# Redesigning a nanobody against a DUF4387 protein

The target is a DUF4387 domain-containing protein from Alphaproteobacteria.

Target sequence: MAARPLREIADIVRSKNAGPFRITFDILCKEKANYELIRSSGAITPQTVAKAYGLPVSEISSFFEIDMANAIKITIKRPRAQGSSGEGDMYGCQQHVPLMNIQIPIA

Starting nanobody, numbered sequentially rather than by an antibody scheme: EVQLVESGGGLVQPGRSLTLSCAASGSFDDEYIYGWYRQAPGKQRELVAAIGNVRPTYADSVKGRFTISRDNAKNSIYLQMNSLRPEDTALYYCARLNVLRPGETYWGQGTQVTVSS

Backbone model:
Amino acid sequence: MAARPLREIADIVRSKNAGPFRITFDILCKEKANYELIRSSGAITPQTVAKAYGLPVSEISSFFEIDMANAIKITIKRPRAQGSSGEGDMYGCQQHVPLMNIQIPIA
Amino acid sequence: EVQLVESGGGLVQPGRSLTLSCAASGSFDDEYIYGWYRQAPGKQRELVAAIGNVRPTYADSVKGRFTISRDNAKNSIYLQMNSLRPEDTALYYCARLNVLRPGETYWGQGTQVTVSS
């Protein structure tokens, strides 16, 4: 097996609102080794996350690797206000699912 | 469809060097990660090194001895193997992974590296 999805390596993958037009995602690892695997893999970048969500990379408003917390924090712009018919129900669905499915190269 | 063709394997003495090459068809995309994997007889295939748009990743067993690199103009991926040891003996595969599509991995045919006195 050449890769595993992010959800199998990270301990927590979650989302929360950051105001009406922003969603923040947290990738949290209990073990530093798993954090370093994810961080160094090249699988989680502003570009791959944007593509996973069908957004231009300019919609990734922040991307932080927080080594002391074994965490990656990602904020995306909500392209339309919550409830817009053209956006689908991104807020009401499991918004972190595309992130959790990103494949991390492993042994 | 992508094709990956490895070359550069051979028989070498311990302590010597080899360079493996992988010629890739198709264009680069942000979701693609190229890797070198190896499989010794009776063992599971393991990742040796990987390279995408960010810094390369290495298995602990080869760190400091092997270097992966990429030449976009030639659509080629290289593995420079220095200070070779008998335990590096394996069939070496080039692979392209798509981090957004589970199970979409393309493999080369493999090139044999044998390290023996």

All structures and effects described here are computed predictions, unverified by experiment.

1. Would we expect the Thr105Val design to bind less well than the starting nanobody? Prediction: No, better binding is expected. In the binder's CDR3 loop, threonine has no stable partner, whereas valine rests against target Ala2. Trading a hydroxyl for a methyl probably suits that small, nonpolar neighbour. Binder Val99 also gains packing against target Gln103, and this design becomes the current lead.

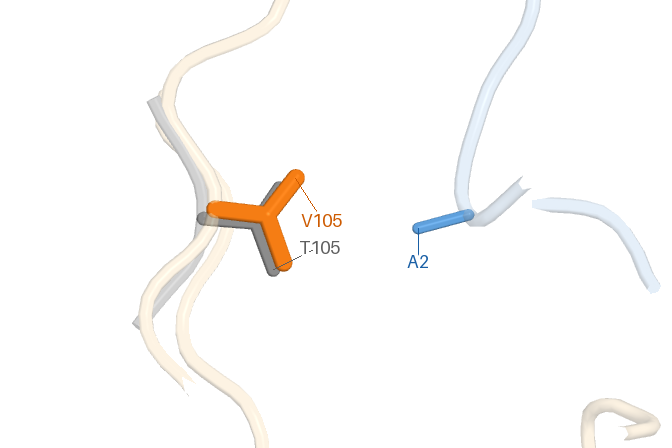
Thr105Val beside target Ala2, with the old side chain in gray, the new one in orange and the target in blue. Only one of the repeated predictions is pictured each time, with dashes for its possible hydrogen bonds; some don't hold up in repeat predictions, and the text doesn't count them.

2. Does Leu100Gly disrupt association with the target? Prediction: Yes, severely. This CDR3 leucine nestles against target Lys51, Ala52 and Ile102, and glycine has no side chain to fill the space. Binder Asp29 and Glu31 gain contacts with target Lys51, but these apparently cannot make up for the lost hydrophobic packing. Leu100 stays.

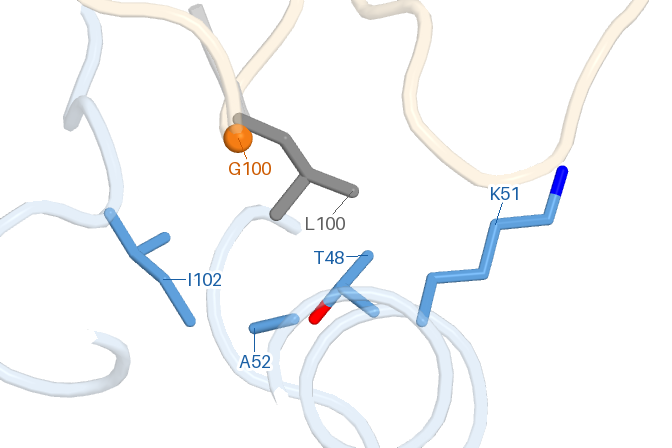
Leu100Gly with target Thr48, Lys51, Ala52 and Ile102.

3. Is Arg101Tyr likely to gain or lose affinity? Prediction: Likely to lose a great deal. The CDR3 arginine only grazes target Gln103, yet with tyrosine the binder can no longer be placed reliably on the target. So faint an original contact does not explain the loss, and the replacement is dropped.

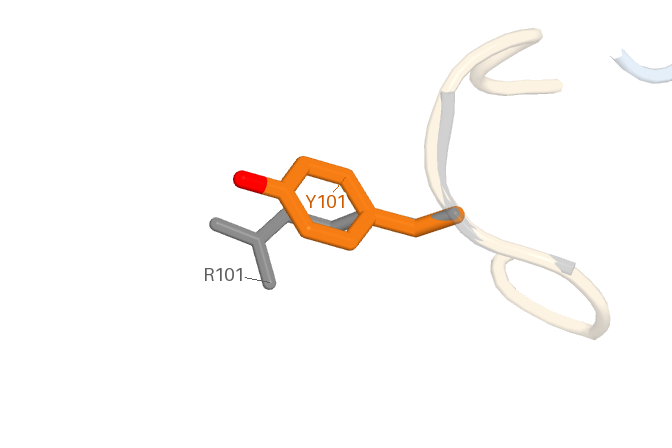
Arg101Tyr, with no target residue near enough to show.

4. Should we anticipate weaker binding from Asp30Glu than from the current lead? Prediction: No, comparable binding is anticipated. Both CDR1 side chains lie against target Gln47, and the longer glutamate adds a salt bridge to target Lys51. Charge pairs on a surface compete with water, which may be why this one brings no clear benefit. Asp30 remains.

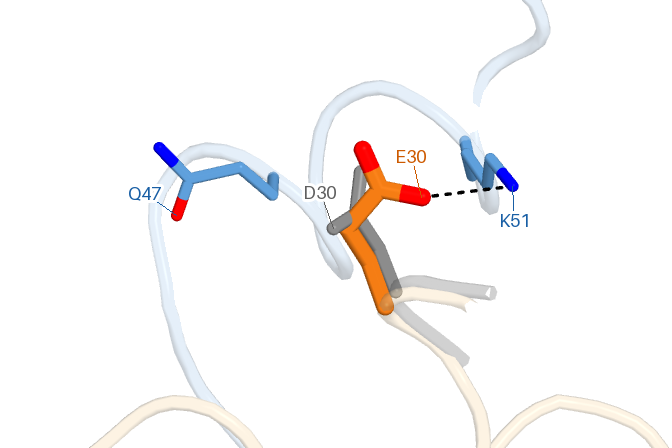
Asp30Glu with target Gln47 and Lys51.

5. Does Pro56Thr disrupt the complex? Prediction: No, it promotes association. Proline in CDR2 only brushes target Ser40, while threonine makes a backbone-to-backbone hydrogen bond with it. Removing the proline ring frees a backbone NH and relaxes the loop's geometry, either of which could help. Binder Thr57 also settles against target Ser40 and Ser41, although binder Val54 leaves target Gly42. Thr56 joins Val105 in the current lead.

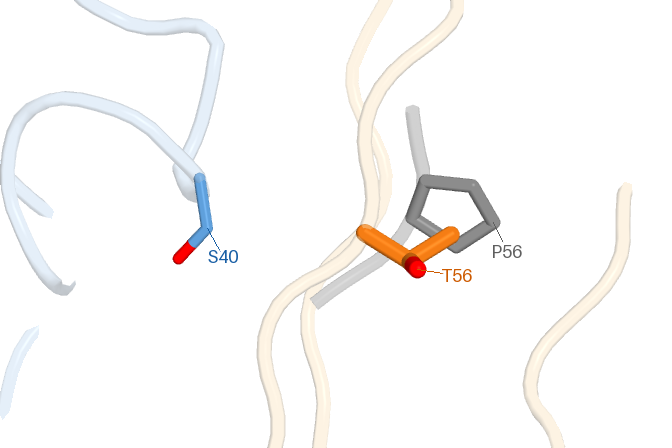
Pro56Thr with target Ser40.

6. Is affinity likely to rise or fall with Arg101Ile? Prediction: Neither; it probably holds. In the current lead, this CDR3 arginine has no lasting contact, and isoleucine merely skims target Gln103. Positive charge therefore seems dispensable here, suggesting that the earlier loss has more to do with tyrosine itself. Arg101 is kept.

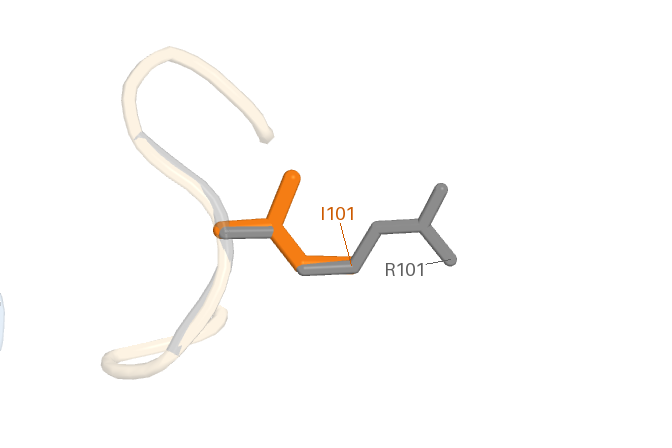
Arg101Ile, with no target residue close enough to appear.

7. Would we expect Arg55Tyr to bind less well than the current lead? Prediction: Yes, weaker binding is expected. This CDR2 arginine forms a salt bridge with target Glu65 and a hydrogen bond to the backbone of target Arg39, despite the nearby like charge. Tyrosine exchanges these for packing against target Ser40 and Gly42, apparently a poor trade. Arg55 stays.

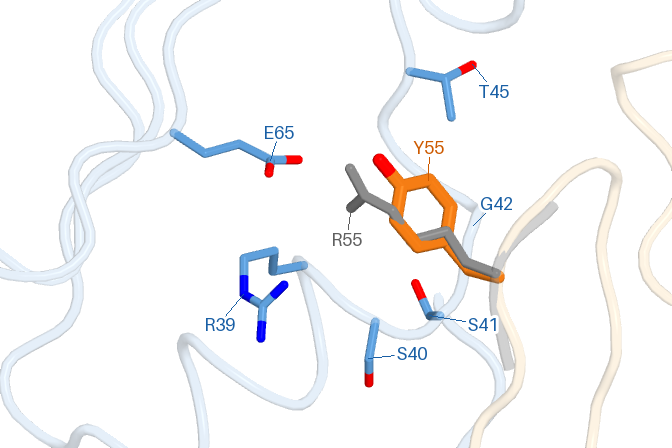
Arg55Tyr with target Arg39, Ser40, Gly42, Glu65 and their neighbours.

8. Does Val105Lys interfere with association? Prediction: Yes, it disrupts it badly. The CDR3 side chain shifts from target Ala2 to target Met1, and binder framework residue Tyr37 loses both its packing against Ala2 and its hydrogen bond to that residue's backbone. A long, charged side chain seems to unsettle the fit around the target's N-terminus. Val105 is retained.

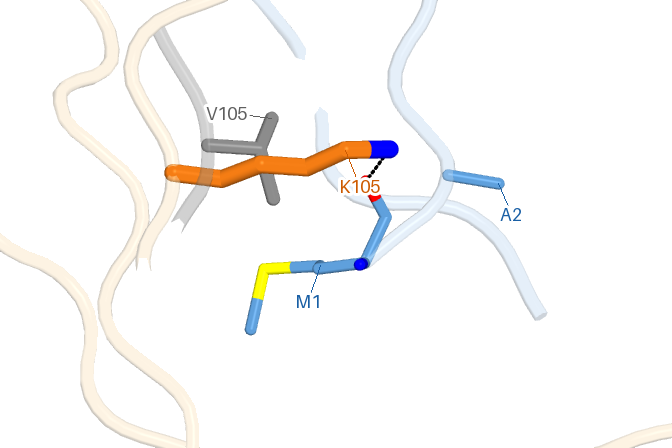
Val105Lys with target Met1 and Ala2.

9. Is Val99Leu likely to gain or lose affinity? Prediction: Likely to lose it. The CDR3 valine fits among target Ala43, Thr48, Ile102 and Gln103. Leucine keeps the backbone hydrogen bond with Gln103, but its packing is limited to target Ala43 and Pro105. Binder Thr57 also loses a hydrogen bond to target Ser40. Valine and leucine are both hydrophobic, so shape is the probable cause. Val99 remains.

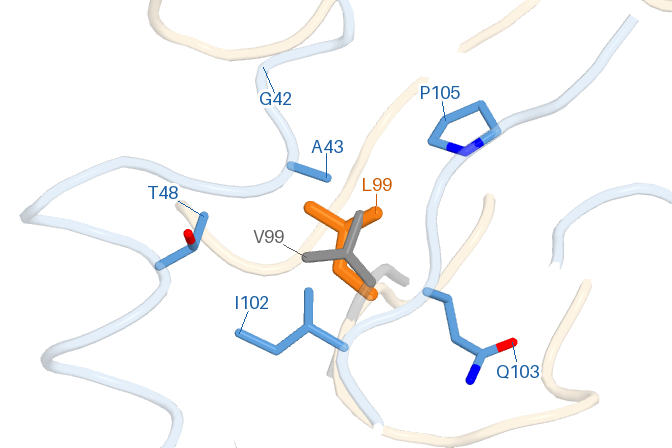
Val99Leu with target Gly42, Ala43, Thr48, Ile102, Gln103 and Pro105.

10. Should we anticipate weaker binding with Asp29Gln? Prediction: No, it should be comparable to the current lead. Charged or neutral, this CDR1 residue makes only glancing contact with target Lys51, so its charge appears to matter little. The replacement is not carried forward.

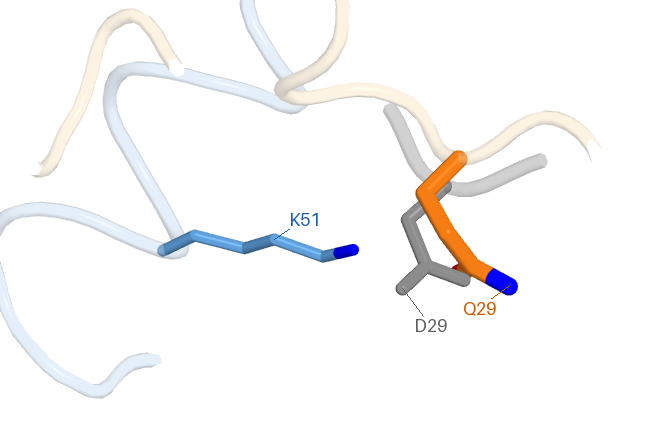
Asp29Gln with target Lys51.

11. Does Asp30Tyr disrupt association? Prediction: No, association is essentially unaffected. Tyrosine leans on target Gln47 as aspartate does, while binder Asp29 and Glu31 pick up contacts with target Lys51. With glutamate also tolerated, this CDR1 position looks permissive about size and charge. The current lead is unchanged.

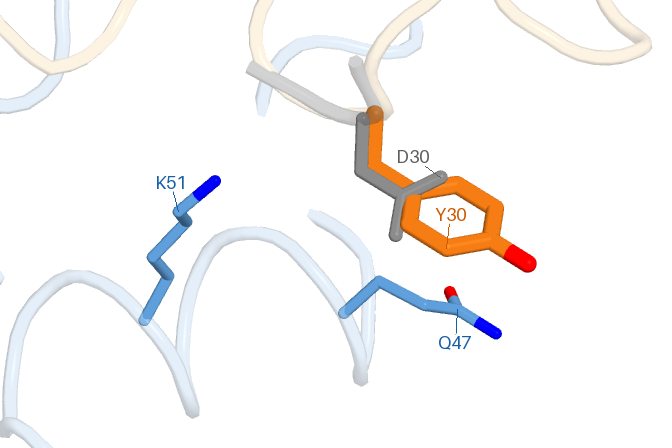
Asp30Tyr with target Gln47 and Lys51.

12. Is affinity likely to rise or fall with Ile33Glu? Prediction: Likely to fall sharply. The CDR1 isoleucine covers target Ala43 and Pro105, while the glutamate design has no dependable bound arrangement. Burying a charge against these nonpolar residues would plausibly be costly. Ile33 stays.

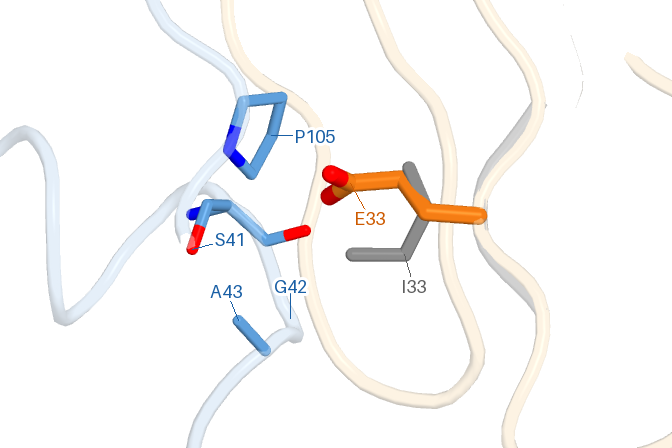
Ile33Glu overlaid on the earlier design's pose, with target Ser41, Gly42, Ala43 and Pro105.

13. Would we expect Arg55Thr to bind less well than the current lead? Prediction: Yes, weaker binding is expected. Threonine touches target Gly42 and hydrogen-bonds to its backbone, but gives up arginine's links to target Arg39 and Glu65. Tyrosine loses the same links, suggesting that this CDR2 position benefits from arginine's reach and charge. Arg55 is kept.

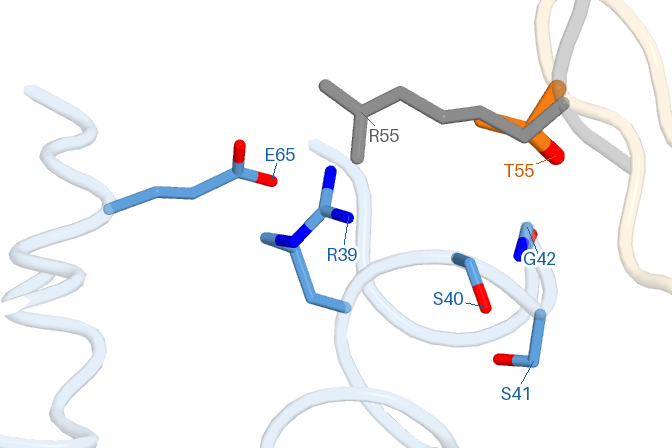
Arg55Thr with target Arg39, Ser40, Ser41, Gly42 and Glu65.

14. Does Ile33Gln disrupt the complex? Prediction: Yes, severely. Isoleucine's fit against target Ala43 and Pro105 again gives way to an uncertain placement of the binder. Glutamine is neutral, so charge alone cannot account for both results at this position; losing a branched, hydrophobic side chain can. Ile33 remains.

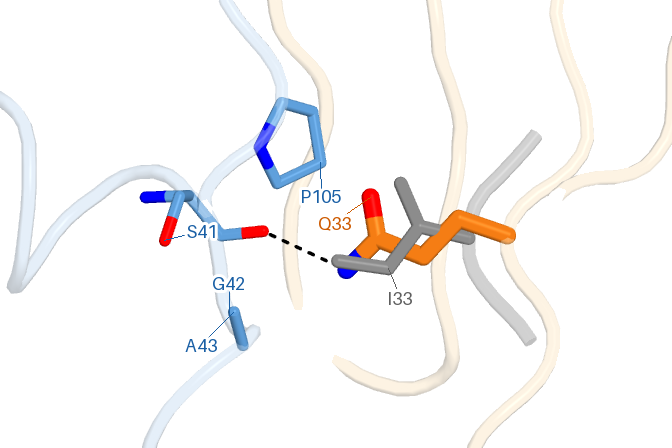
Ile33Gln with target Ser41, Gly42, Ala43 and Pro105.

15. Is Val54Gly likely to gain or lose affinity? Prediction: Likely to gain it. Neither residue holds a steady contact with the target, but neighbouring binder Asn53 now hydrogen-bonds to the backbone of target Gly42 and sits against Gly42 and Thr45. Glycine's backbone freedom may let CDR2 bend into this arrangement. Gly54 joins Thr56 and Val105 in the current lead.

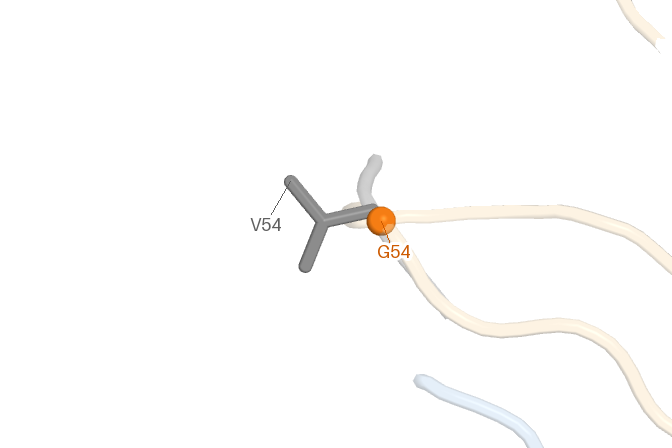
Val54Gly, with no target residue near enough to show.

16. Should we anticipate weaker binding with Asn53Asp? Prediction: Yes, weaker than the current lead. Aspartate loses this CDR2 position's contacts with target Gly42 and Thr45, probably because its side chain, unlike asparagine's, cannot donate a hydrogen bond to a backbone carbonyl. Binder Thr56 recovers its backbone bond to target Ser40, which the current lead lacks, but that appears insufficient. Asn53 stays.

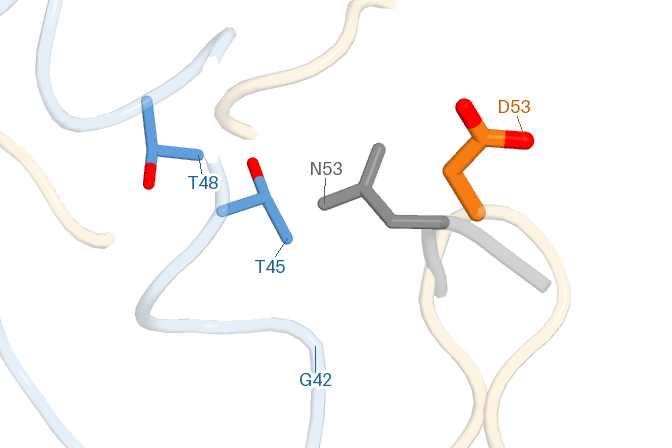
Asn53Asp with target Gly42, Thr45 and Thr48.

The best design overall is Val54Gly + Pro56Thr + Thr105Val, which has a confidently modelled interface and is predicted to bind far better than the starting nanobody.

Final sequence: EVQLVESGGGLVQPGRSLTLSCAASGSFDDEYIYGWYRQAPGKQRELVAAIGNGRTTYADSVKGRFTISRDNAKNSIYLQMNSLRPEDTALYYCARLNVLRPGEVYWGQGTQVTVSS

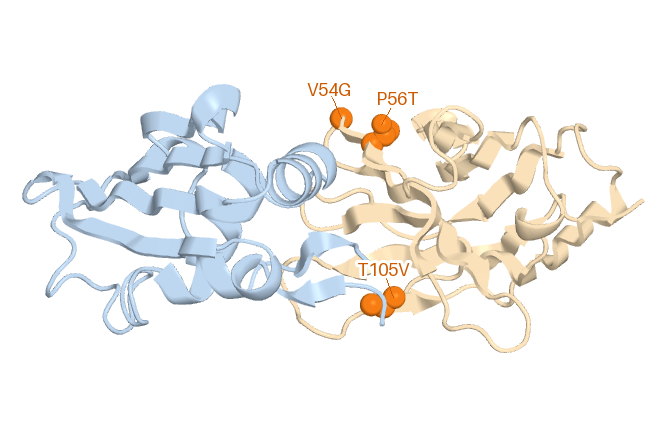
The final complex, with the target in pale blue, the binder in pale orange and the replacements Val54Gly + Pro56Thr + Thr105Val as orange spheres.

What does this target want from a binder? The predictions favor well-fitted hydrophobic side chains: binder Ile33 against target Ala43 and Pro105, compact binder Val99 among target Ala43, Thr48, Ile102 and Gln103, and binder Leu100 against target Lys51, Ala52 and Ile102. Target Ala2 is best met by a small nonpolar residue at binder position 105, alongside framework Tyr37 and Trp107.

In CDR2, the predictions favor specific polar contacts and a backbone able to deliver them. Binder Arg55 reaches target Glu65 and the Arg39 backbone, while binder Asn53 offers a hydrogen bond to target Gly42. Binder Gly54 and Thr56 have no steady target contacts in the final model, so they probably help by positioning their neighbours.

The changes to avoid, on these predictions, are polar residues at binder position 33, aspartate at 53, loss of arginine at 55, extra bulk at 99, glycine at 100, tyrosine at 101 and lysine at 105. Binder positions 29 and 30 tolerate the replacements tried, but even an added salt bridge there brings no predicted gain.